# Shaping a minibinder against a HEPN domain-containing protein

The target was a HEPN domain-containing protein from Methanomicrobiales.

Target sequence: MTDYEEIGDRWIKQAVHDLQIAEKNLSIAGFDSAAFYSHQSVEKLLKGLISVSGRSIPRTHDLERLGVLLECPDEILPDLIDLMGDYQTSRYPDMSEVIPCEYYTEAIARDRIRKAQKIFAVLLYPDGSNP

Starting minibinder: MDKVIDKILKKYAKEIKEKSKGSEEKIKRFIKALKDFAKHPNDPKALINLYEAMPGGLIIKARKIIKEIRAQ

In silico complex, binder last:
């Protein structure tokens, strides 16, 4: 296992964990945290996949840029863009008109988790796995 | 079904033992997730659960393992 493969493996393992944490936050009405971990899970997944491919991990939180670098399928690019705002909005009470704990509803949290789950499914199924 | 799982477990036995640090609990959880994914190979939840149960350091083998299961 190369250093890049070992690093990527760790990032992907943490990414999957973060998605499970997002889902658990939904069950306890932690909707802002669910959105945050949805974003973080996807960011870590993309970075892990870049590293597994033998490349250094970019120092960015921009999901669209990471997705373009990985040449992600067009079907998930809109979902990456939709999740991009949750990095700051879910964390910083002074960065939006409404504080995170009041902005994020159950419906919003479920939407973010659904998008993250879709991104994981698309990227973790091997391309061309069906002959 | 159990035939493809046995093949995978034999092929990756050394890596599974090393990366799970010999934990019987972790190995059992991984085997359960493999069997569940094999029953539902097109279910994204089963796929994500398989990755969650996979020991760290084995993730890089995941795509090969998934291909072997889905080839059945």
């Amino acid at each position: 296992m190369t250093d890049y493969e070992e690093i990527g493996d760790r990032w992907i393992k943490q990414a999957v964990h973060d998605l499970q944490i997002a889902e658990k936050n939904l069950s306890i009405a932690g909707f802002d945290s669910a959105a945050f971990y949805s974003h973080q899970s996807v960011e870590k997944l993309l970075k892990g996949l870049i590293s597994v491919s033998g490349r250094s991990i970019p120092r960015t939180h921009d999901l669209e840029r990471l997705g373009v670098l990985l040449e992600c399928p067009d079907e998930i690019l809109p979902d990456l863009i939709d999740l991009m705002g949750d990095y700051q909005t879910s964390r910083y009470p002074d960065m939006s008109e409404v504080i995170p704990c009041e902005y994020y509803t159950e419906a919003i949290a479920r939407d973010r988790i659904r998008k993250a789950q879709k991104i994981f499914a698309v990227l973790l199924y091997p391309d061309g796995s069906n002959p | 079904m159990d035939k493809v799982i046995d093949k995978i477990l034999k092929k990756y036995a050394k890596e599974i033992k090393e990366k799970s640090k010999g934990s019987e609990e972790k190995i059992k959880r991984f085997i359960k997730a493999l069997k569940d994914f094999a029953k539902h190979p097109n279910d994204p939840k089963a796929l994500i659960n398989l990755y969650e149960a996979m020991p760290g350091g084995l993730i890089i083998k995941a795509r090969k393992i998934i291909k072997e299961i889905r080839a059945q």

All structures and binding outcomes described here came from computation, and none was measured in an experiment.

## Along the target's C-terminal loop

The first mutant, R63→K in binder helix 4, was predicted to boost binding. Arginine had hydrogen-bonded to the backbone of target L123 and rested against P126. Lysine kept both interactions and also touched target L124, perhaps because its slimmer tip fitted more closely where the target's helix gave way to a loop. This mutant became the current lead.

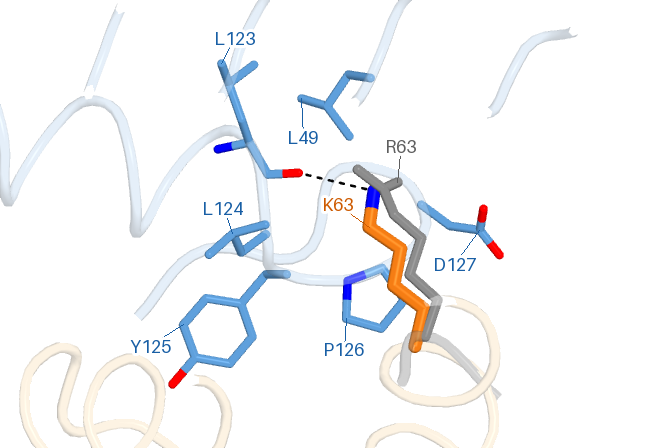
R63→K near target L123, L124 and P126, with the old side chain in gray, the new one in orange and target residues in blue. These views use one predicted model apiece and draw its polar contacts as dashes; the text goes by what most predictions agree on, which may be fewer bonds.

Next came P41→W, in the loop before binder helix 3, and predicted binding rose. Both residues hydrogen-bonded to target Y125 through their backbone, while binder R70 lost its contact with that tyrosine. The contacts did not explain the gain, but W41 was carried forward.

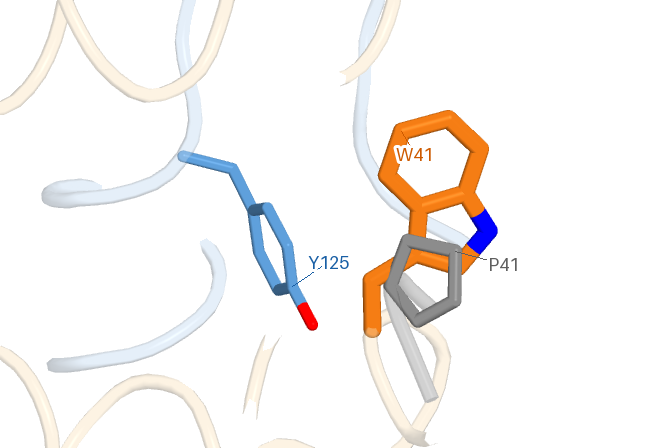
P41→W beside target Y125.

## The binder loop around target D9

I59→N, in the loop between binder helices 3 and 4, was predicted to diminish binding sharply. Isoleucine had lain against target D9, I12 and K13, whereas asparagine reached only D9. Binder L58 and I60 also lost their backbone hydrogen bonds to D9. The branched hydrocarbon may have seated the whole loop in a way that a small polar group could not, and I59 stayed.

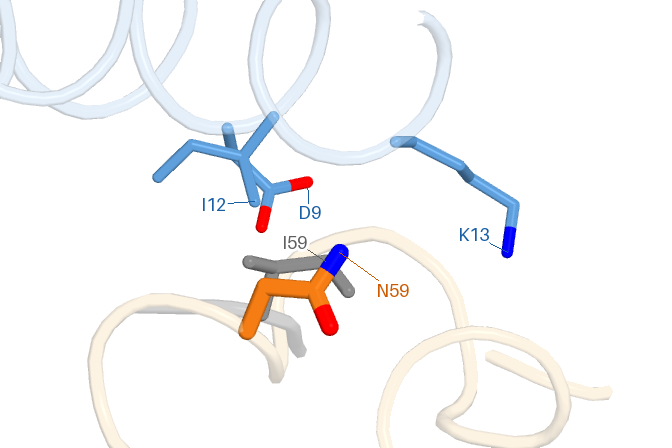
I59→N among target D9, I12 and K13.

Pairing G57→R in that loop with K63→F in helix 4 brought a steep fall in predicted binding. The mutant could not be placed reliably on the target. In the current lead, the backbone of G57 had bonded to target D9, and K63 to the backbone of target L123. Arginine might have strained a turn suited to glycine, and phenylalanine had no side-chain donor, but this mutant could not separate the effects.

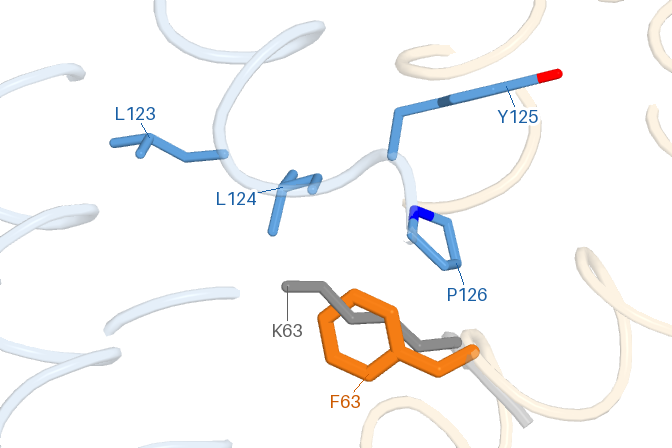
K63→F beside target L123, L124, Y125 and P126.

The loop swap I60→V left predicted binding about the same. Valine preserved the packing on target E5 and D9 and the backbone bond to D9, and it also touched target M1. The two branched side chains seemed interchangeable here, and the current lead kept I60.

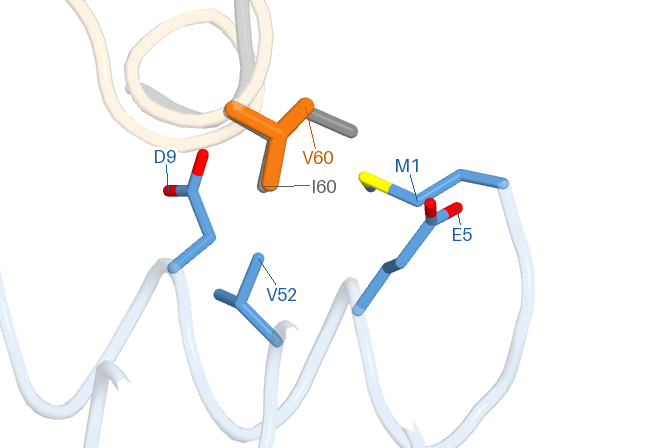
I60→V with target M1, E5, D9 and V52.

Together, L58→M and I60→F in the loop and K67→A in helix 4 were predicted to boost binding. M58 retained the backbone bond to target D9, and A67 still met target P126. F60 covered more than isoleucine had, adding target M1 and V52 to E5 and D9, although binder E52 and M54 lost their backbone bonds to target K13. The broad ring was a plausible source of the gain, but it had not been tested alone. All three swaps entered the current lead.

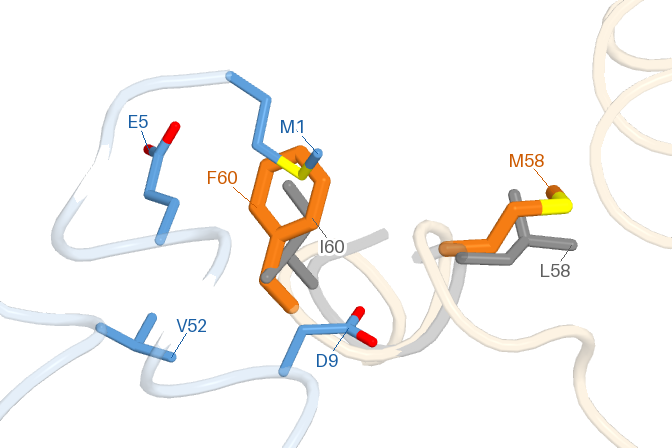
I60→F and L58→M, with target M1, E5, D9 and V52.

## Binder helices 3 and 4

A mutant combining Y51→F in helix 3, G56→E in the loop and I66→L in helix 4 was predicted to diminish binding greatly. No dependable bound arrangement emerged. Y51 had packed against target L124 and hydrogen-bonded to its backbone, G56 had only grazed target D9 and K13, and I66 had met target P126. Losing the tyrosine hydroxyl or placing an acid near D9 could each have been costly, though neither was isolated.

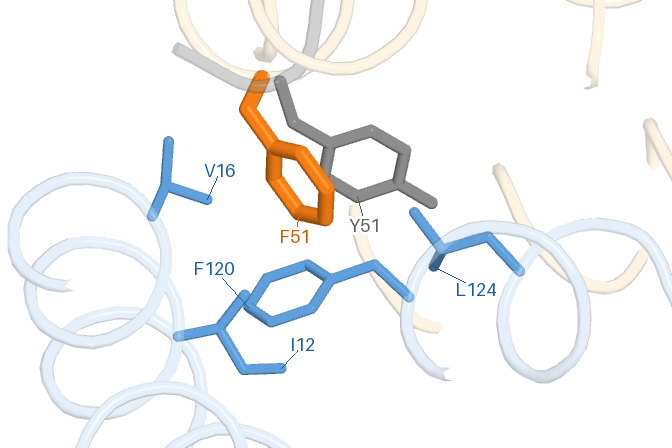
Y51→F among target I12, V16, F120 and L124.

Predicted binding also dropped steeply with E52→M in helix 3, F60→G in the loop and A67→I in helix 4. M52 lay against target K13 and V16, where glutamate had met V16 and Q20, and I67 still touched target P126. Glycine gave up nearly everything F60 had covered, along with the backbone bond to target D9. Binder I48 also shifted from target L19 and F120 toward V16, suggesting a disturbance across the interface. None of these swaps was kept.

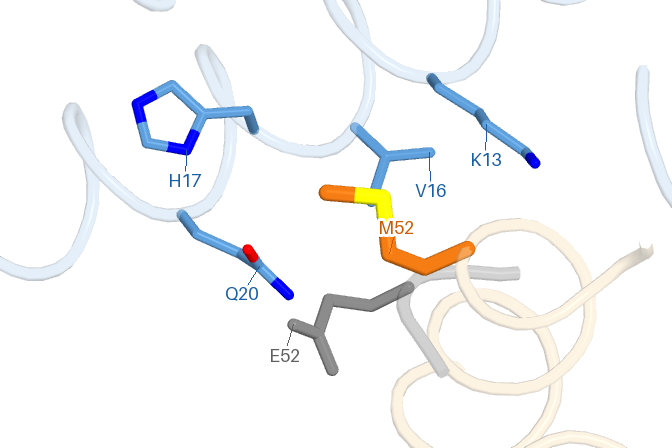
E52→M near target K13, V16, H17 and Q20.

On its own, K63→F was predicted to diminish binding severely. Lysine had bonded to the backbone of target L123 while lying along L124, Y125 and P126, and without it the model found no convincing complex. A rigid ring lacking a donor apparently could not stand in for a flexible chain ending in an amine. This swap might therefore have been enough to account for the earlier result with G57→R.

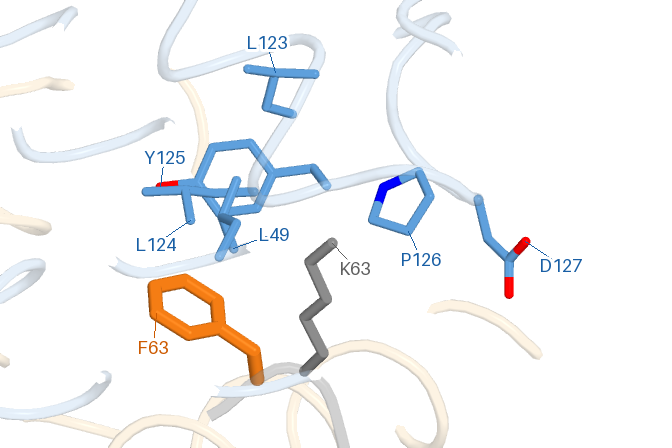
K63→F with target L49 and the stretch from L123 to D127.

The single swap E52→L produced a large predicted loss of binding. Leucine touched target V16 and Q20 just as glutamate had, but binder I48 lost target L19 and binder K63 lost target P126. The local contacts did not explain so large an effect. One possibility was that a purely nonpolar side chain sat poorly beside the amide of Q20.

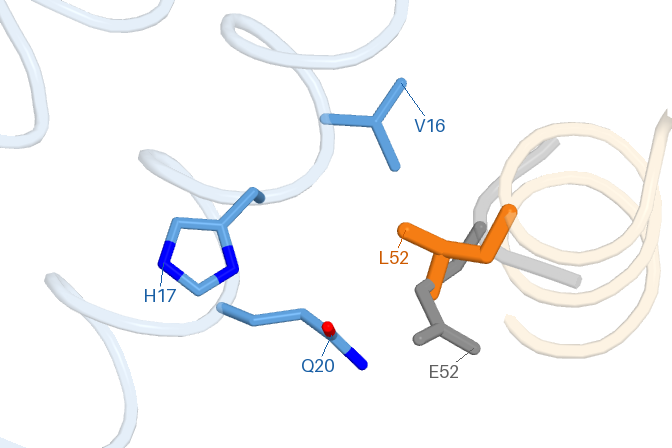
E52→L beside target V16, H17 and Q20.

With K63→V, predicted binding again fell far below that of the current lead, and the binder's placement was uncertain. Valine was too short to reproduce lysine's reach along target L124 to P126, and its side chain could not bond to L123. Since both a small and a large hydrophobe had fared badly, a long hydrogen-bond donor seemed to be what this site required.

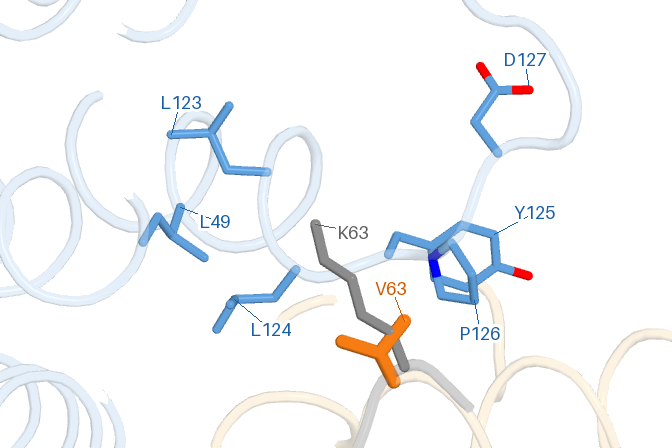
K63→V with target L49 and the stretch from L123 to D127.

## The Q20 edge and the flanking loops

E52→D in helix 3, combined with G56→Q in the loop, was predicted to boost binding. The shorter acid kept its packing on target V16 and Q20 and gained a hydrogen bond to Q20. Glutamine lay against target K13, which glycine had hardly reached. Either the better-placed carboxylate or the added side chain could have helped, and both went into the current lead.

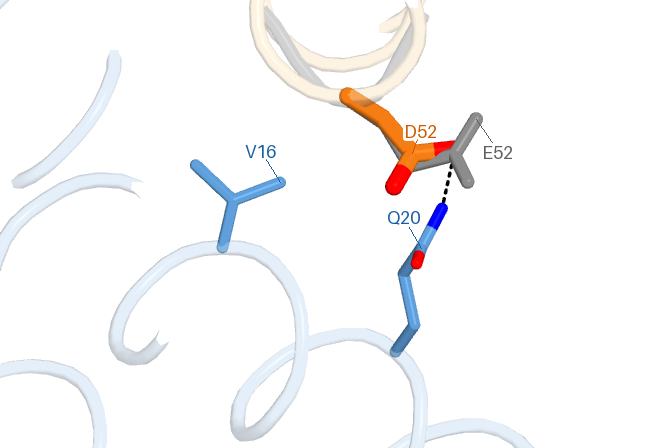
E52→D beside target V16 and Q20.

D43→M, in the loop just before helix 3, was predicted to diminish binding substantially. Neither residue did more than brush target Y125, so direct contacts offered little explanation. Farther away, binder Q56 lost target K13 and binder F60 lost its packing on target D9. Aspartate often caps the start of a helix, and it may have helped position helix 3 in that way. D43 was retained.

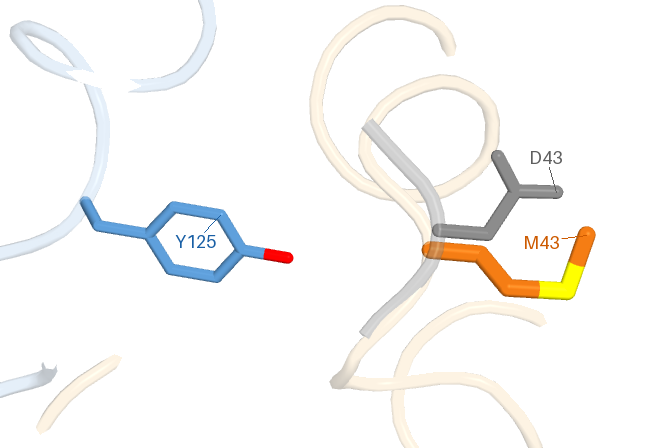
D43→M near target Y125.

A mutant carrying the reversion D52→E and the loop swap F60→N showed much weaker predicted binding. Glutamate still met target V16 and Q20 and made a backbone bond to K13, but lacked aspartate's bond to Q20. Asparagine only skimmed target E5, abandoning the surface across M1, D9 and V52 and the backbone bond to D9. Because glutamate had served in earlier leads, the missing ring was the likelier cause, though the swaps were not separated.

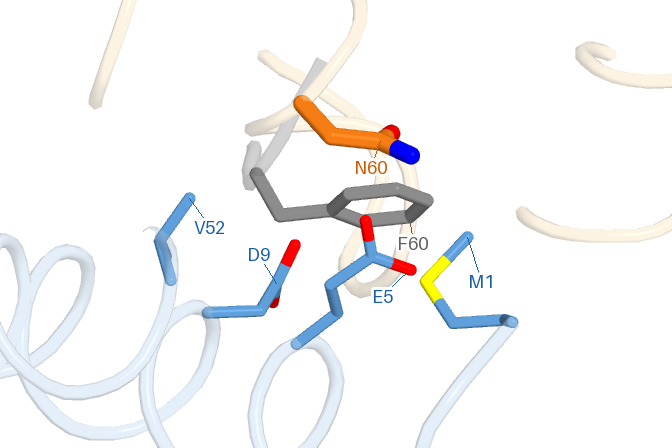
F60→N with target M1, E5, D9 and V52.

Three swaps in helix 3, I48→P, Y51→E and D52→Q, were together predicted to diminish binding drastically. The modelled complex was too uncertain for its contacts to be read. I48 had covered target L19 and F120, Y51 had met target I12 and L124, and D52 had bonded to target Q20. Proline could have distorted the helix, while glutamate at position 51 would have put a charge on a hydrophobic patch.

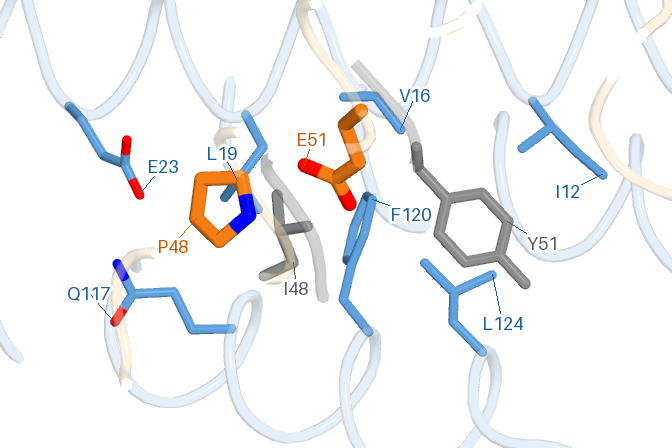
Y51→E and I48→P, with the mutant laid onto the earlier design's pose near target I12, V16, L19, F120 and L124.

Predicted binding was far lower when D52→S in helix 3 accompanied I66→L in helix 4. Serine still hydrogen-bonded to target Q20 and gained a backbone bond to K13, but no longer packed on V16 or Q20. Leucine kept isoleucine's contact with target P126. Binder Q56 and I59 both lost target K13, and binder F60 lost target M1. Whichever swap was responsible, a bond to Q20 was not enough to offset the change, and neither was adopted.

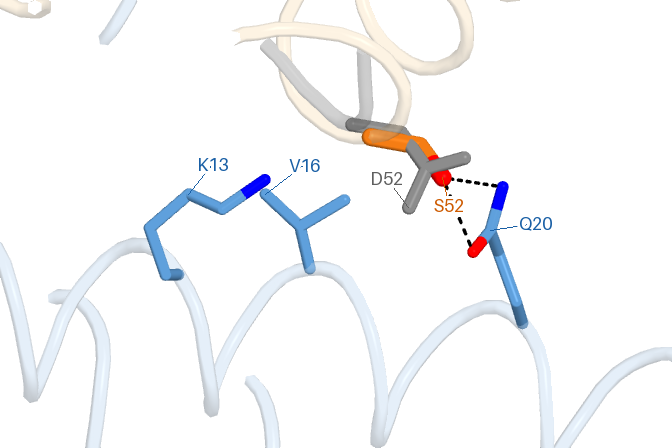
D52→S near target K13, V16 and Q20.

## Against the target's N-terminal helix

The loop swap F60→V was predicted to diminish binding. Valine kept target M1 and E5 and the backbone bond to D9, but lost the packing on target D9 and V52. Binder Y51 also lost target I12, and binder Q56 lost target K13. As valine had earlier matched isoleucine, this single swap supported the inference that the larger ring had contributed to the gain when it was introduced. F60 remained.

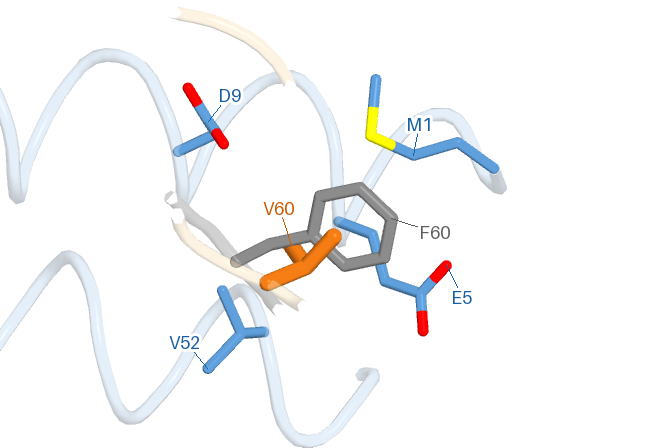
F60→V with target M1, E5, D9 and V52.

Combining F37→A in helix 2, Q56→H in the loop and A67→E in helix 4 led to a large drop in predicted binding. The model settled on no trustworthy arrangement. The original residues had touched target Y125, K13 and P126, respectively. Alanine removed an aromatic partner for Y125, histidine stiffened the side chain beside K13, and glutamate brought a charge toward P126, but the loss could not be assigned among them.

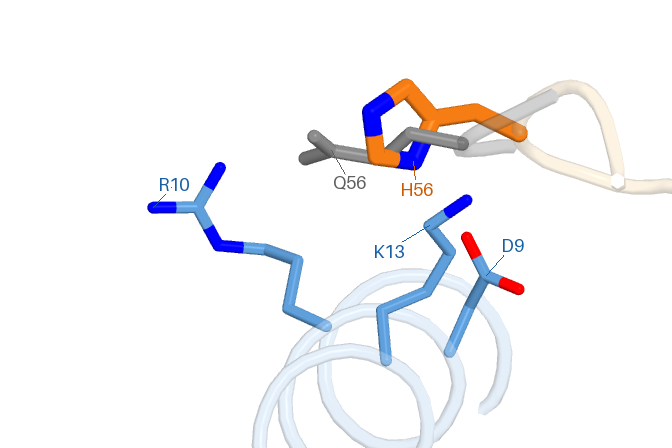
Q56→H near target D9, R10 and K13.

I59→K in the loop was predicted to diminish binding strongly. Lysine preserved the contacts with target D9, I12 and K13 and the backbone bond to D9. However, binder M58 lost its own bond to D9, binder Y51 lost target I12, and binder N42 lost target P131. As with asparagine, a polar replacement coincided with a looser hold on D9, suggesting that isoleucine's compact, nonpolar shape mattered more than simply touching the same residues. The current lead was unchanged.

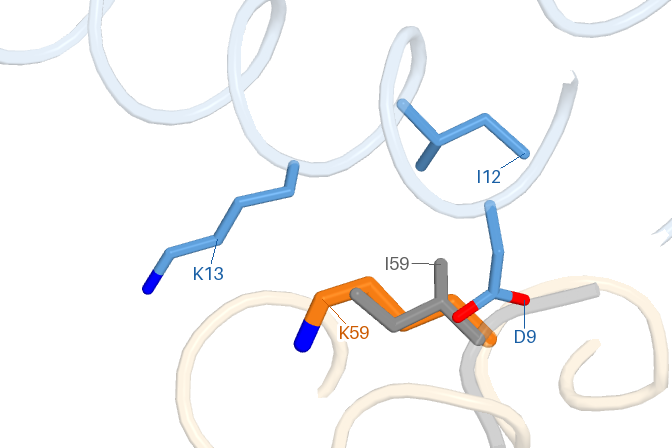
I59→K among target D9, I12 and K13.

## The assembled interface

The best design overall was the lead established by E52→D and G56→Q, which also carried P41→W, L58→M, I60→F, R63→K and K67→A. It was predicted to bind far better than the starting minibinder, and its interface was modelled with confidence.

Final minibinder: MDKVIDKILKKYAKEIKEKSKGSEEKIKRFIKALKDFAKHWNDPKALINLYDAMPQGMIFKAKKIIAEIRAQ

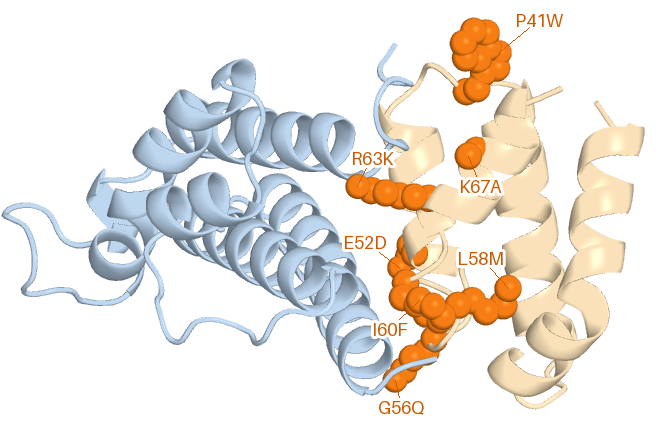
The whole final complex, with the target in pale blue, the binder in pale orange and the side chains that differ from the start as orange spheres.

## What this target wants from a binder

The predictions favored a loop that offered backbone hydrogen bonds to target D9 from binder positions 57 to 60. Within it, they preferred nonpolar isoleucine at 59, against target I12 and K13, and phenylalanine at 60, spanning target M1, E5, D9 and V52. At binder position 63 they favored a long donor reaching the backbone of target L123, with lysine ahead of arginine. An acid suited position 52 beside target V16 and Q20, and the best design used aspartate there together with glutamine at 56.

Binder I48 and Y51 covered the hydrophobic surface of target I12, L19, F120 and L124, while F37, L47 and I66 met target Y125 or P126. These residues were changed only in combinations or not at all, so their individual requirements were less certain. Tryptophan at 41 and aspartate at 43 were favored for reasons their contacts did not reveal.

The predictions argued against asparagine or lysine at binder position 59, hydrophobic replacements at 43, 52 or 63, and shrinking the ring at 60.